The surface this binder covers is made mostly of loops, with glycines, aromatic rings and scattered charges, and a short stretch of helix to one side. It belongs to a DUF1684 domain-containing protein from Cytophagales. The binder is a three-helix minibinder that lays its second and third helices against those loops. All the complexes here are computer models, so every binding outcome is a prediction and not a measurement.

Target sequence: MQDALFNDDNYIQPLLKEREEKDLSFRSRANSPFDDAGRRAFKNLVYYEPNLDYRVNASVEKLAQQDTLLMPLTNGSYEPYLRYGTASFELEGEQLKLMLYKKLTGEKDQLFVPFTDKTNGFETYGGGRFLDVPFEEGDKKVVLDFNRAYSPFCAYNPDYVCPVPPKNNRLSIAIPAGEKNYEGAH

Starting binder: QSPYERELERLFREARRLVEELKRRSGESGKEDIAFRQVEQAYKRKNLILLKLLVELYREEVEQ

In silico complex, binder last:
């Protein structure tokens, strides 16, 4: 059952198409995070091969009192985020948790998950990675699809100011899925 | 030399030291060579907070 739903046609090819569309976006003047020189030199982002082991179901526990966290940013300042709840899941035999955040001015149907894992500073960007997690208010479960983990724009252009993943979102295992560190000319 | 530049250099040296220790332990050079390049890029970009994060991450690896 699970295999039939997540095969080449219904998961792999759509995911690869999303990656191709992101590359096109990064080549464009309107959407690219690169400066002009970097944009012109850019060919494609680099990823781990898709791996369904890193697409997991997580149980969501909404915080009884949702408060504002001052998320640290890469320039030493901070930005307010709402702490929504925790996602609990099992991966590689480990019981793991991630705090789920809501951007105060962002999409209402997404949760923001900045995180680090044992790949950061090696094959993935040392500043961590992000997930944008689709959800509807009241959902007791979400999908954490690490194949969609992406680097902050700071990985491509140091002029960006990006969230620094909080220490409580530092996973104790390697997540070899999603976007790898870009090693372009700039 | 400013206090910022001194701290940047201190973190750079510490991050390199930690990656060298990991390389010594592993016997495999590919992963650690990537790590060296990230440390060097963070330093060239004068990215203090990234260097702090890298030091924390590599220190945890060394201390396992």
């Amino acid at each position: 059952m699970q295999d039939a739903l997540f095969n080449d046609d219904n998961y792999i090819q759509p995911l690869l198409k999303e990656r191709e569309e992101k590359d096109l976006s990064f080549r464009s003047r309107a959407n690219s995070p690169f400066d002009d020189a970097g944009r012109r030199a850019f060919k494609n982002l680099v990823y781990y091969e898709p791996n369904l082991d890193y697409r997991v179901n997580a149980s969501v526990e909404k915080l009884a009192q949702q408060d504002t966290l001052l998320m640290p940013l890469t320039n030493g300042s901070y930005e307010p985020y709402l702490r929504y709840g925790t996602a609990s899941f099992e991966l590689e035999g480990e019981q793991l948790k991630l705090m789920l955040y809501k951007k105060l001015t962002g999409e209402k149907d997404q949760l923001f998950v900045p995180f680090t894992d044992k790949t950061n500073g090696f094959e993935t960007y040392g500043g961590g990675r992000f997930l944008d997690v689709p959800f509807e208010e009241g959902d007791k479960k979400v999908v954490l699809d690490f194949n969609r983990a992406y680097s902050p724009f700071c990985a491509y252009n140091p002029d960006y100011v990006c969230p620094v993943p909080p220490k409580n979102n530092r996973l104790s295992i390697a997540i070899p899925a999603g976007e790898k560190n870009y090693e372009g000319a700039h | 030399q400013s206090p910022y530049e001194r701290e940047l250099e201190r973190l750079f040296r510490e991050a390199r030291r930690l990656v060298e220790e990991l390389k010594r332990r592993s016997g495999e050079s590919g992963k650690e060579d990537i790590a060296f390049r990230q440390v060097e890029q963070a330093y060239k970009r004068k990215n203090l907070i990234l260097l702090k994060l890298l030091v924390e991450l590599y220190r945890e690896e060394v201390e396992q």

Each round alters the template, meaning the best design so far, and is judged against it. Residues numbered up to 64 are the binder's, and all higher numbers refer to the target.

## Round 1: F12A, K31R, L53I

Phe12, in helix 1, has no steady contact with the target. Lys31, in helix 2, rests against the target's Phe122, and Leu53, in helix 3, meets Val164. Is this variant predicted to enhance affinity, reduce it or leave it alone?

Enhance it, so all three changes enter the template. Arg31 stays on Phe122 and adds a hydrogen bond to the Lys118 backbone. Ala12 makes no lasting contact, and Ile53 only grazes Gly126. Elsewhere, Gln41 gains hydrogen bonds to Asn181 and Tyr182, while Glu56 loses a salt bridge to Arg170. Arginine's longer reach may help, though no change is tested alone.

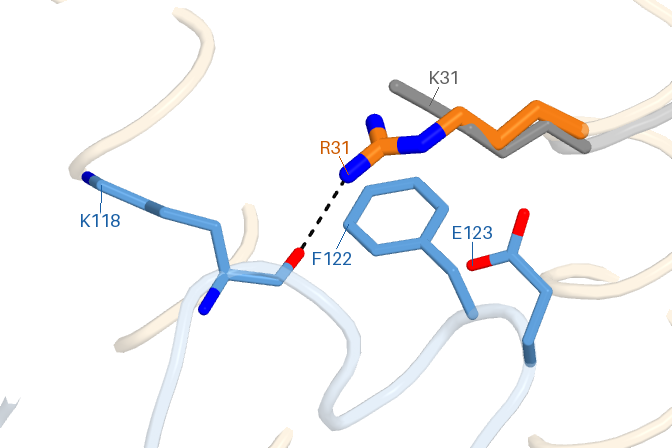
K31R beside Lys118, Phe122 and Glu123, with the old side chain gray, the new one orange and target residues blue. These views use one predicted model apiece and draw its polar contacts as dashes; the text follows the consensus of the predictions, so the two can differ.

## Round 2: R37Q, L50N

Arg37, in helix 2, forms a salt bridge with the target's Glu183, and Leu50, in helix 3, covers Tyr125 and Gly126. Are these changes likely to hurt the interaction?

Yes, predicted binding falls sharply. Gln37 hardly reaches Glu183, and Asn50 keeps only Tyr125. Losing a charge pair and putting a polar amide against an aromatic ring could both be costly.

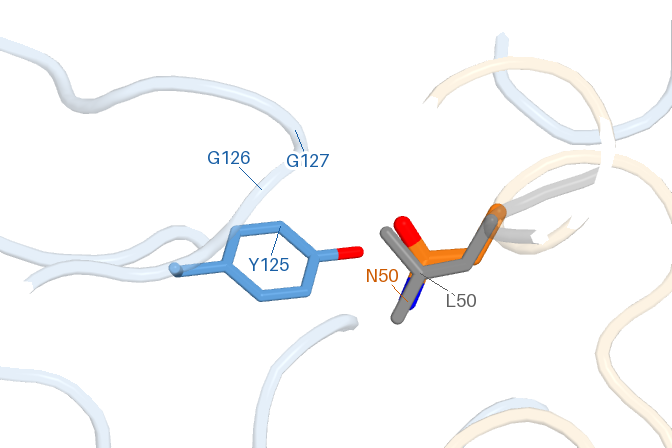
L50N beside the target's Tyr125, Gly126 and Gly127.

## Round 3: Q38D, I49L, E61Q

Gln38, in helix 2, hydrogen-bonds to the backbone of Phe122, Thr124 and Gly126. In helix 3, Ile49 touches Thr74, while Glu61 pairs with Lys118 and leans on Phe122. Would this variant improve on the template?

No, it is a major predicted setback, and the model cannot place the binder reliably. There are no new contacts to interpret, but aspartate is a reasonable suspect: it cannot donate hydrogen bonds as an amide does, and its charge would sit close to backbone oxygens.

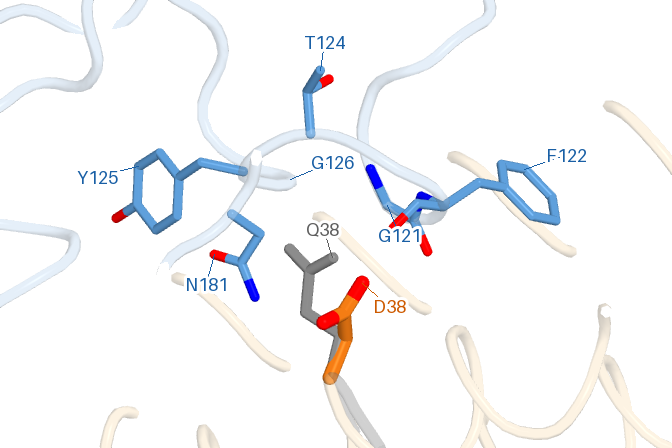
Q38D, overlaid on the template's pose, near the target's Gly121, Phe122, Thr124 and Gly126.

## Round 4: R45V, I49H, Y58H

Arg45, in helix 2, bonds to the Ala155 backbone and lies against Pro158. Ile49 touches Thr74, and Tyr58, in helix 3, bonds to the Gly121 backbone beside Phe122. Is binding gained or reduced?

Neither; the prediction is about level, and the template stays. Val45 meets His186, His49 adds a backbone hydrogen bond at Thr74, and His58 keeps Phe122 but lets go of Gly121. The Glu61 salt bridge also disappears. Gains may offset losses, or these polar contacts may matter little.

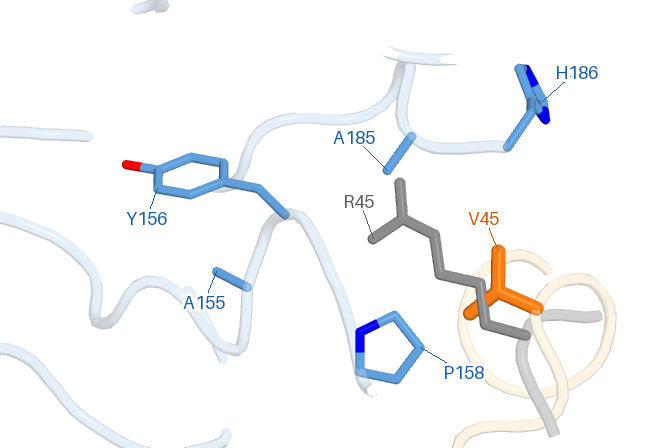
R45V near the target's Ala155, Pro158 and His186.

## Round 5: R31F, L57N, E60L

Arg31 holds the Lys118 backbone and Phe122. In helix 3, Leu57 covers Asn120, Gly121 and Gly126, and Glu60 pairs with Arg170. Do these changes raise, lower or preserve binding?

They lower it in the model. Phe31 still meets Phe122 but cannot bond to Lys118. Asn57 trades broad contact for a hydrogen bond to the Gly126 backbone, and Leu60 touches Arg170 with no charge to offer. Any of these losses could contribute.

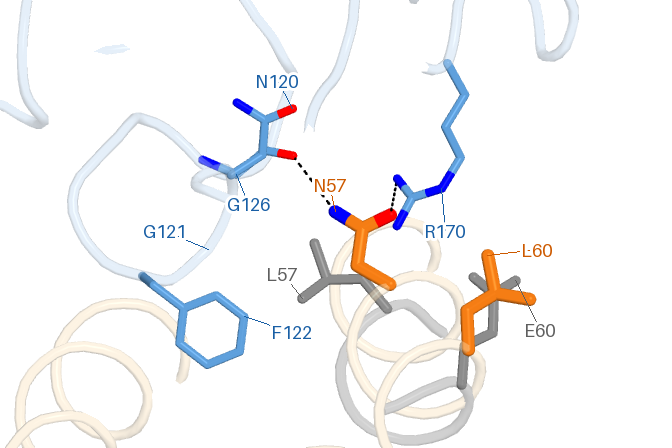
L57N and E60L with the target's Asn120, Gly121, Gly126 and Arg170.

## Round 6: Q41K, R45E

Gln41, in helix 2, hydrogen-bonds to Asn181 and the Tyr182 backbone, and Arg45 reaches Ala155 and Pro158. Would you keep this variant or drop it?

Predicted binding hardly shifts, so the template stands. Lys41 moves to Glu183 and the Gly184 backbone, while Glu45 keeps Pro158 and bonds to His186. This edge of the site seems to offer alternative partners, even after a charge reversal.

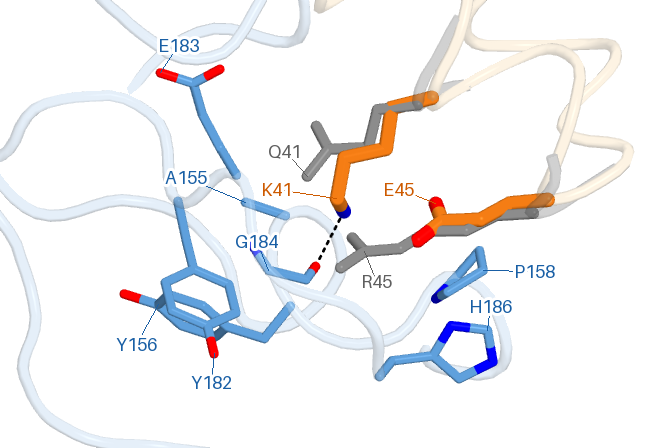
Q41K and R45E among the target's Pro158, Glu183, Gly184 and His186.

## Round 7: R31L, L54A, E60G

Arg31 engages Lys118 and Phe122, Leu54 in helix 3 brushes Gly121 and Gly126, and Glu60 pairs with Arg170. Is the variant's affinity expected to be higher, lower or similar?

Much lower, by prediction. Leu31 touches only Glu123, and neither Ala54 nor Gly60 keeps a steady contact. Glu56 picks up Arg170, apparently without making up the deficit. Glycine may also loosen the helix.

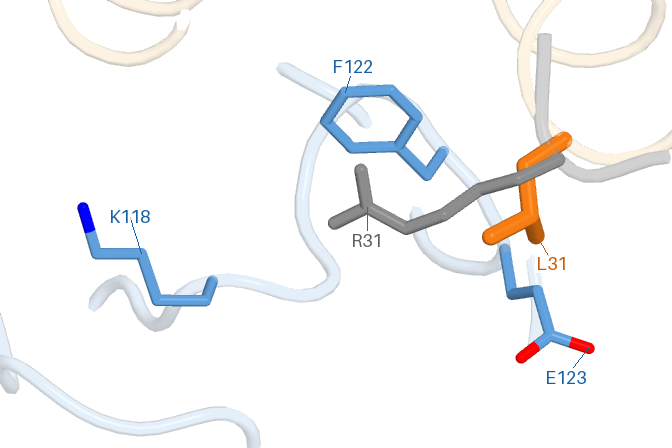
R31L beside the target's Lys118, Phe122 and Glu123.

## Round 8: L8E, Q38N, L57I

Leu8, in helix 1, has no regular target partner. Gln38 bonds along the loop backbone from Phe122 to Gly126, and Leu57 covers Asn120, Gly121 and Gly126. Could these changes hurt the interaction?

The model expects it to stay about the same, and none is carried forward. Glu8 remains uninvolved, and Ile57 keeps Asn120 and Gly126. Asn38 retains Gly121 and the Phe122 backbone bond but loses the others. A shorter amide may be enough here, although Ile57 could be masking a cost.

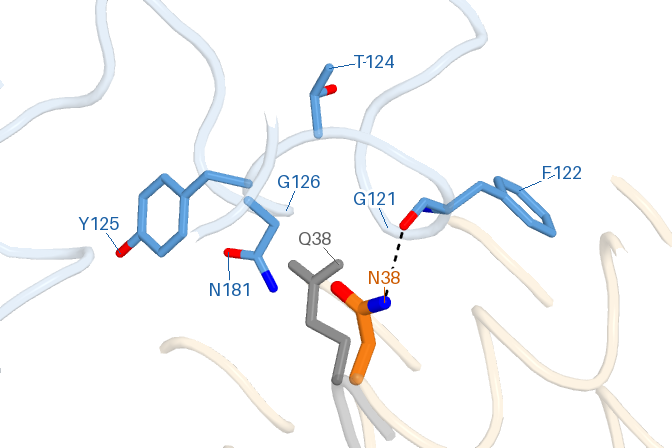
Q38N near the target's Gly121, Phe122, Thr124 and Gly126.

## Round 9: L50M, L57Q

Leu50 lies over Tyr125 and Gly126, and Leu57 over Asn120, Gly121 and Gly126. Would switching to this variant give us a better binder?

No, the prediction is a step back. Met50 keeps its neighbors and extends to Gly127, while Gln57 is left with a hydrogen bond to the Asn120 backbone. As with Asn57, a polar group may be a poor substitute for nonpolar cover, though methionine's flexibility could also cost something.

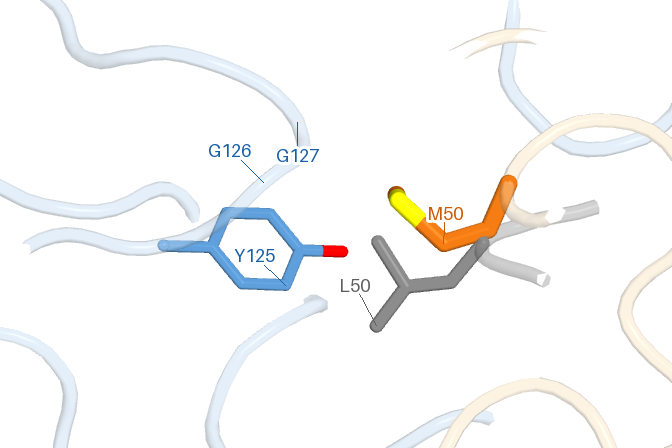
L50M beside the target's Tyr125, Gly126 and Gly127.

## Round 10: R31G, Y58Q, E60D

Arg31 and Tyr58 both flank Phe122 and bond to nearby target backbone, and Glu60 pairs with Arg170. Does binding go up or down?

Far down in the prediction, with no trustworthy placement of the binder. Removing the arginine side chain and the tyrosine ring together plausibly strips away much of the cradle around Phe122.

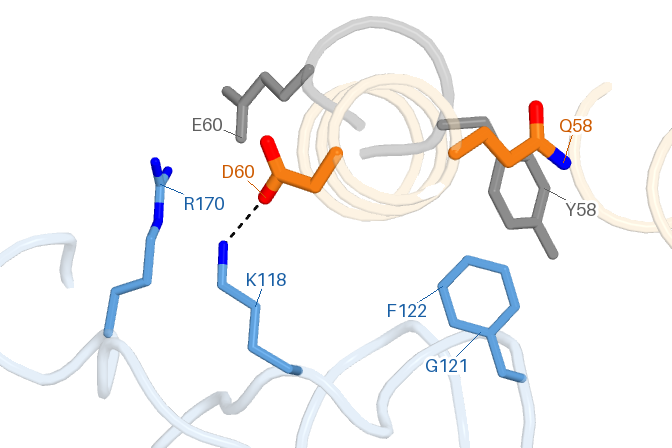
Y58Q and E60D near the target's Gly121, Phe122 and Arg170.

## Round 11: R31K, I53Q

Consider returning Arg31, the partner of Lys118 and Phe122, to lysine while replacing Ile53, which only skims Gly126. Is binding raised, lowered or preserved?

Lowered, according to the model. Lys31 keeps Phe122 but loses the backbone bond, and Gln53 makes only glancing contacts, while Glu56 gains salt bridges to Lys167 and Arg170. This fits a preference for arginine at 31, but position 53 changes too, as it does in round 1.

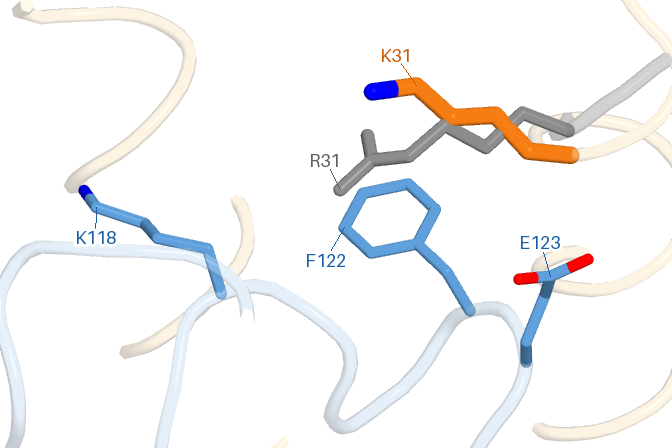
R31K beside the target's Lys118, Phe122 and Glu123.

## Round 12: R45K, L54F

Arg45 contacts Ala155 and Pro158, and Leu54 sits lightly against Gly121 and Gly126. Is this one to keep or to drop?

Drop it; predicted binding suffers. Lys45 touches Pro158 and His186, and Phe54 presses more firmly on the target's glycines. Since position 45 has tolerated larger departures, the bulky ring is the likelier cause, perhaps by nudging the helix out of place.

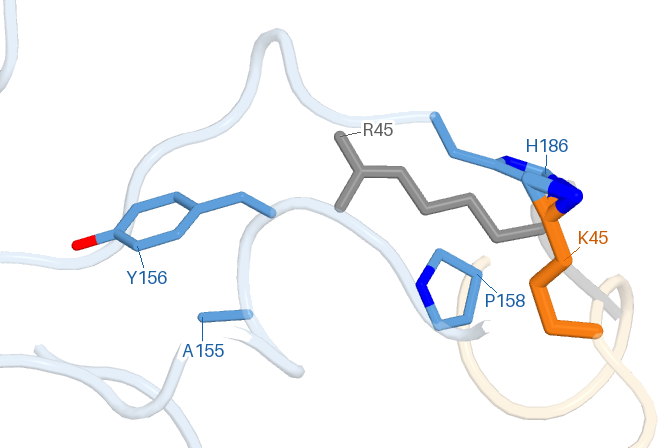
R45K near the target's Ala155, Pro158 and His186.

## Round 13: K44Y, Y58W, E61Y

Lys44, in helix 2, has no lasting target contact. Tyr58 meets Gly121 and Phe122, and Glu61 meets Lys118 and Phe122. Would you class this variant as affinity-enhancing, affinity-reducing or neutral?

Strongly reducing in the model, which finds no convincing arrangement for the complex. Larger side chains at both 58 and 61 may overcrowd Phe122, but there are no contacts to confirm that.

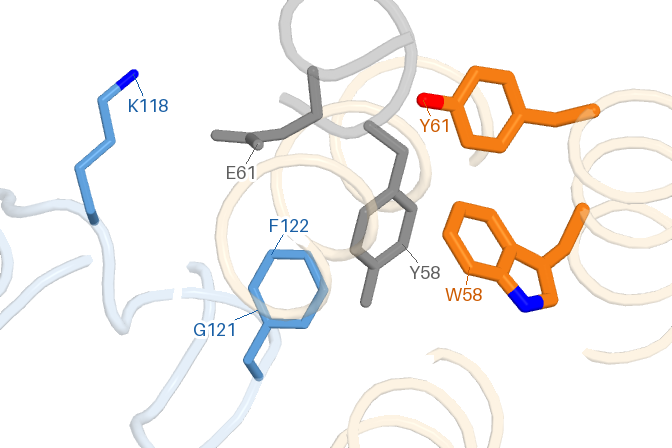
Y58W and E61Y, overlaid on the template's pose, near the target's Lys118, Gly121 and Phe122.

## Round 14: I49R, L50F

Ile49 touches Thr74, and its neighbor Leu50 covers Tyr125 and Gly126. Should we expect these changes to harm the interaction?

Yes, the predicted loss is large. Arg49 reaches Thr74 and Asn75, but Phe50 keeps only Tyr125. Contacts from Leu22 to Phe122 and from Arg45 to Pro158 also vanish, suggesting that the extra bulk shifts the whole binder.

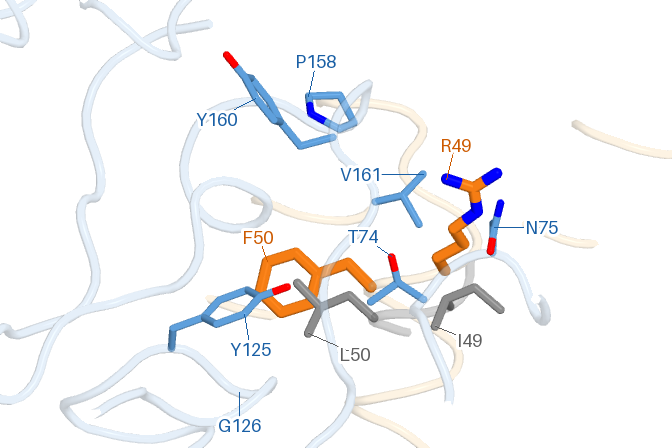
I49R and L50F with the target's Thr74, Asn75, Tyr125 and Gly126.

## Round 15: E32Y, Q38Y, I53A

Glu32, in helix 2, has no steady partner on the target, Gln38 bonds into the loop backbone, and Ile53 grazes Gly126. Would this variant be an upgrade on the template?

No, it is computed to be much worse, and its position on the target is uncertain. Gln38 is the only closely engaged residue of the three, and a tyrosine ring probably cannot fit where a slim amide does.

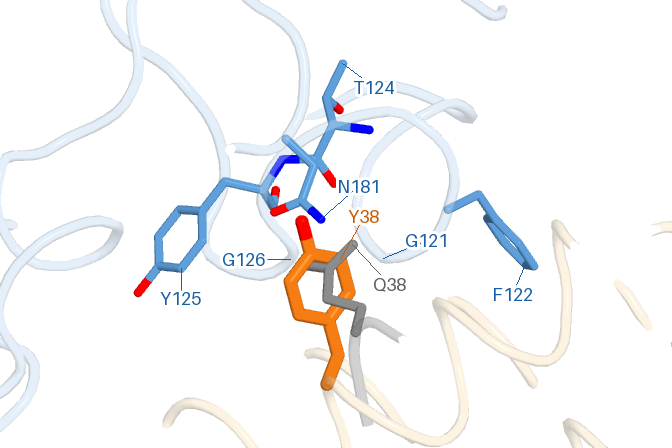
Q38Y near the target's Gly121, Phe122, Thr124 and Gly126.

## Round 16: L50Q, L54R

Leu50 covers Tyr125 and Gly126, with Leu54 a turn away, just reaching Gly121 and Gly126. Is binding strengthened or weakened?

Predicted binding is greatly weakened. Gln50 hydrogen-bonds to Tyr125 and Arg54 lies against Gly126. Both bring polar groups into a formerly nonpolar patch, and the cost of shedding their water may outweigh the new bond.

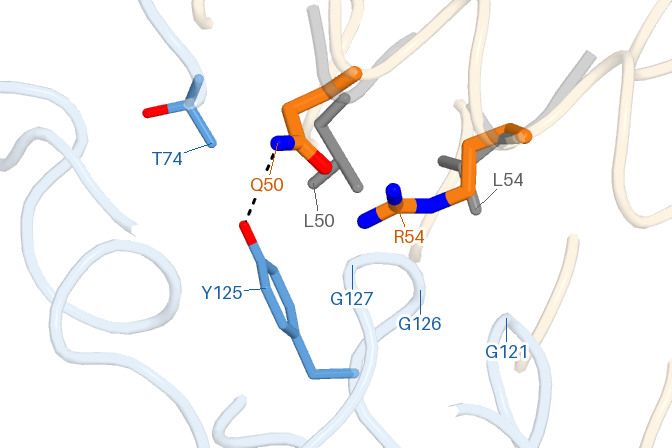
L50Q and L54R near the target's Gly121, Tyr125 and Gly126.

## Round 17: I34L, L57I

Ile34, in helix 2, rests against Phe122 and Glu123, and Leu57 against Asn120, Gly121 and Gly126. Do these changes raise, lower or preserve binding?

They raise predicted binding, and both join the template. Leu34 keeps the same partners, Ile57 retains Asn120 and Gly126, and Arg31 gains a salt bridge to Glu123. Leucine may fit the helix and the target's ring better, but the contacts explain little. Ile57 also appears in the level result of round 8, with different companions, so the credit stays shared.

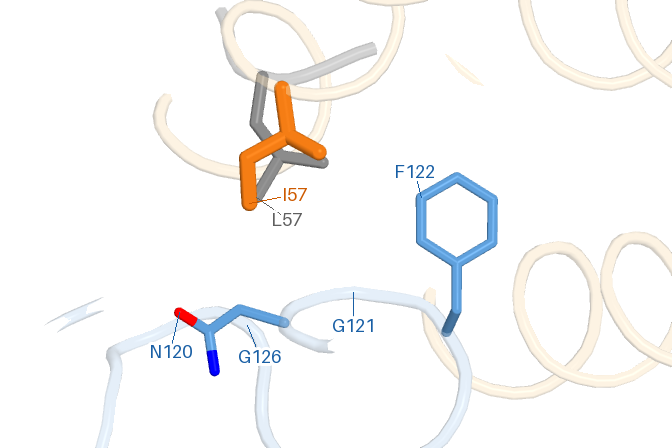
L57I beside the target's Asn120, Gly121, Phe122 and Gly126.

## Round 18: E60D, E61I

Glu60 pairs with Arg170, and Glu61 pairs with Lys118 while touching Phe122. Keep the variant or drop it?

Either way, modeled binding is about the same, so the template remains. Asp60 only just reaches Arg170, and Ile61 keeps Phe122. Both salt bridges look dispensable here, perhaps because water competes for exposed charges. That also points away from E60D as the main problem in round 10.

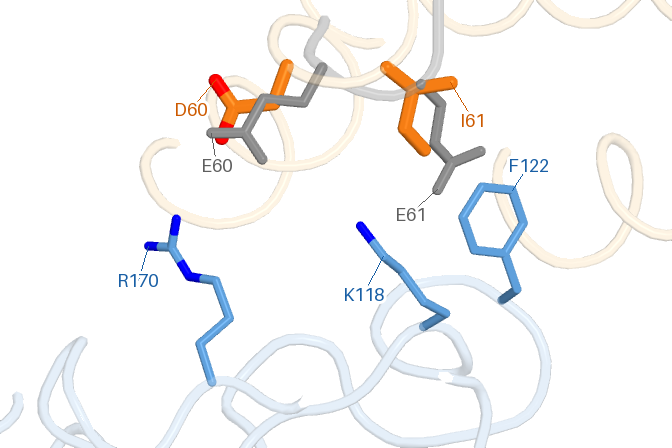
E60D and E61I with the target's Lys118, Phe122 and Arg170.

## What the target wants

The best design comes from round 17 and carries F12A, K31R, I34L, L53I and L57I. It is predicted to bind better than the starting design, with a confidently modeled interface.

Final binder: QSPYERELERLAREARRLVEELKRRSGESGREDLAFRQVEQAYKRKNLILLKILVEIYREEVEQ

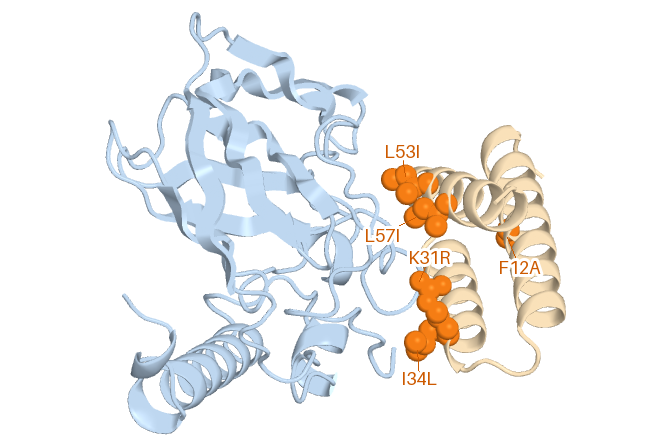
The final complex, with the target pale blue, the binder pale orange and side chains that differ from the start shown as orange spheres.

The predictions favor a close fit around the target's loop from Lys118 to Gly126, though the grouped changes make each preference an inference. Phe122 is the centerpiece, surrounded by the binder's Leu22, Arg31, Leu34, Ala35, Tyr58 and Glu61. Arginine looks best at 31, where it can also reach the Lys118 backbone and Glu123. Position 58 appears to suit a modest aromatic ring, tyrosine or histidine, and position 38 a neutral amide that bonds to the loop backbone.

Along helix 3, the models favor medium-sized aliphatic side chains: leucine at 50 and 54, and isoleucine at 57 alongside Leu34. Arg37 is worth keeping opposite Glu183. Positions 41 and 45 are more forgiving, as are the salt bridges from 60 and 61.

The predictions argue against aspartate or tyrosine at 38, polar groups at 50, 54 and 57, large rings at 50 and 54, and added bulk at 58 and 61 together. On this surface, an extra contact seems to count for less than a side chain of the right size and polarity.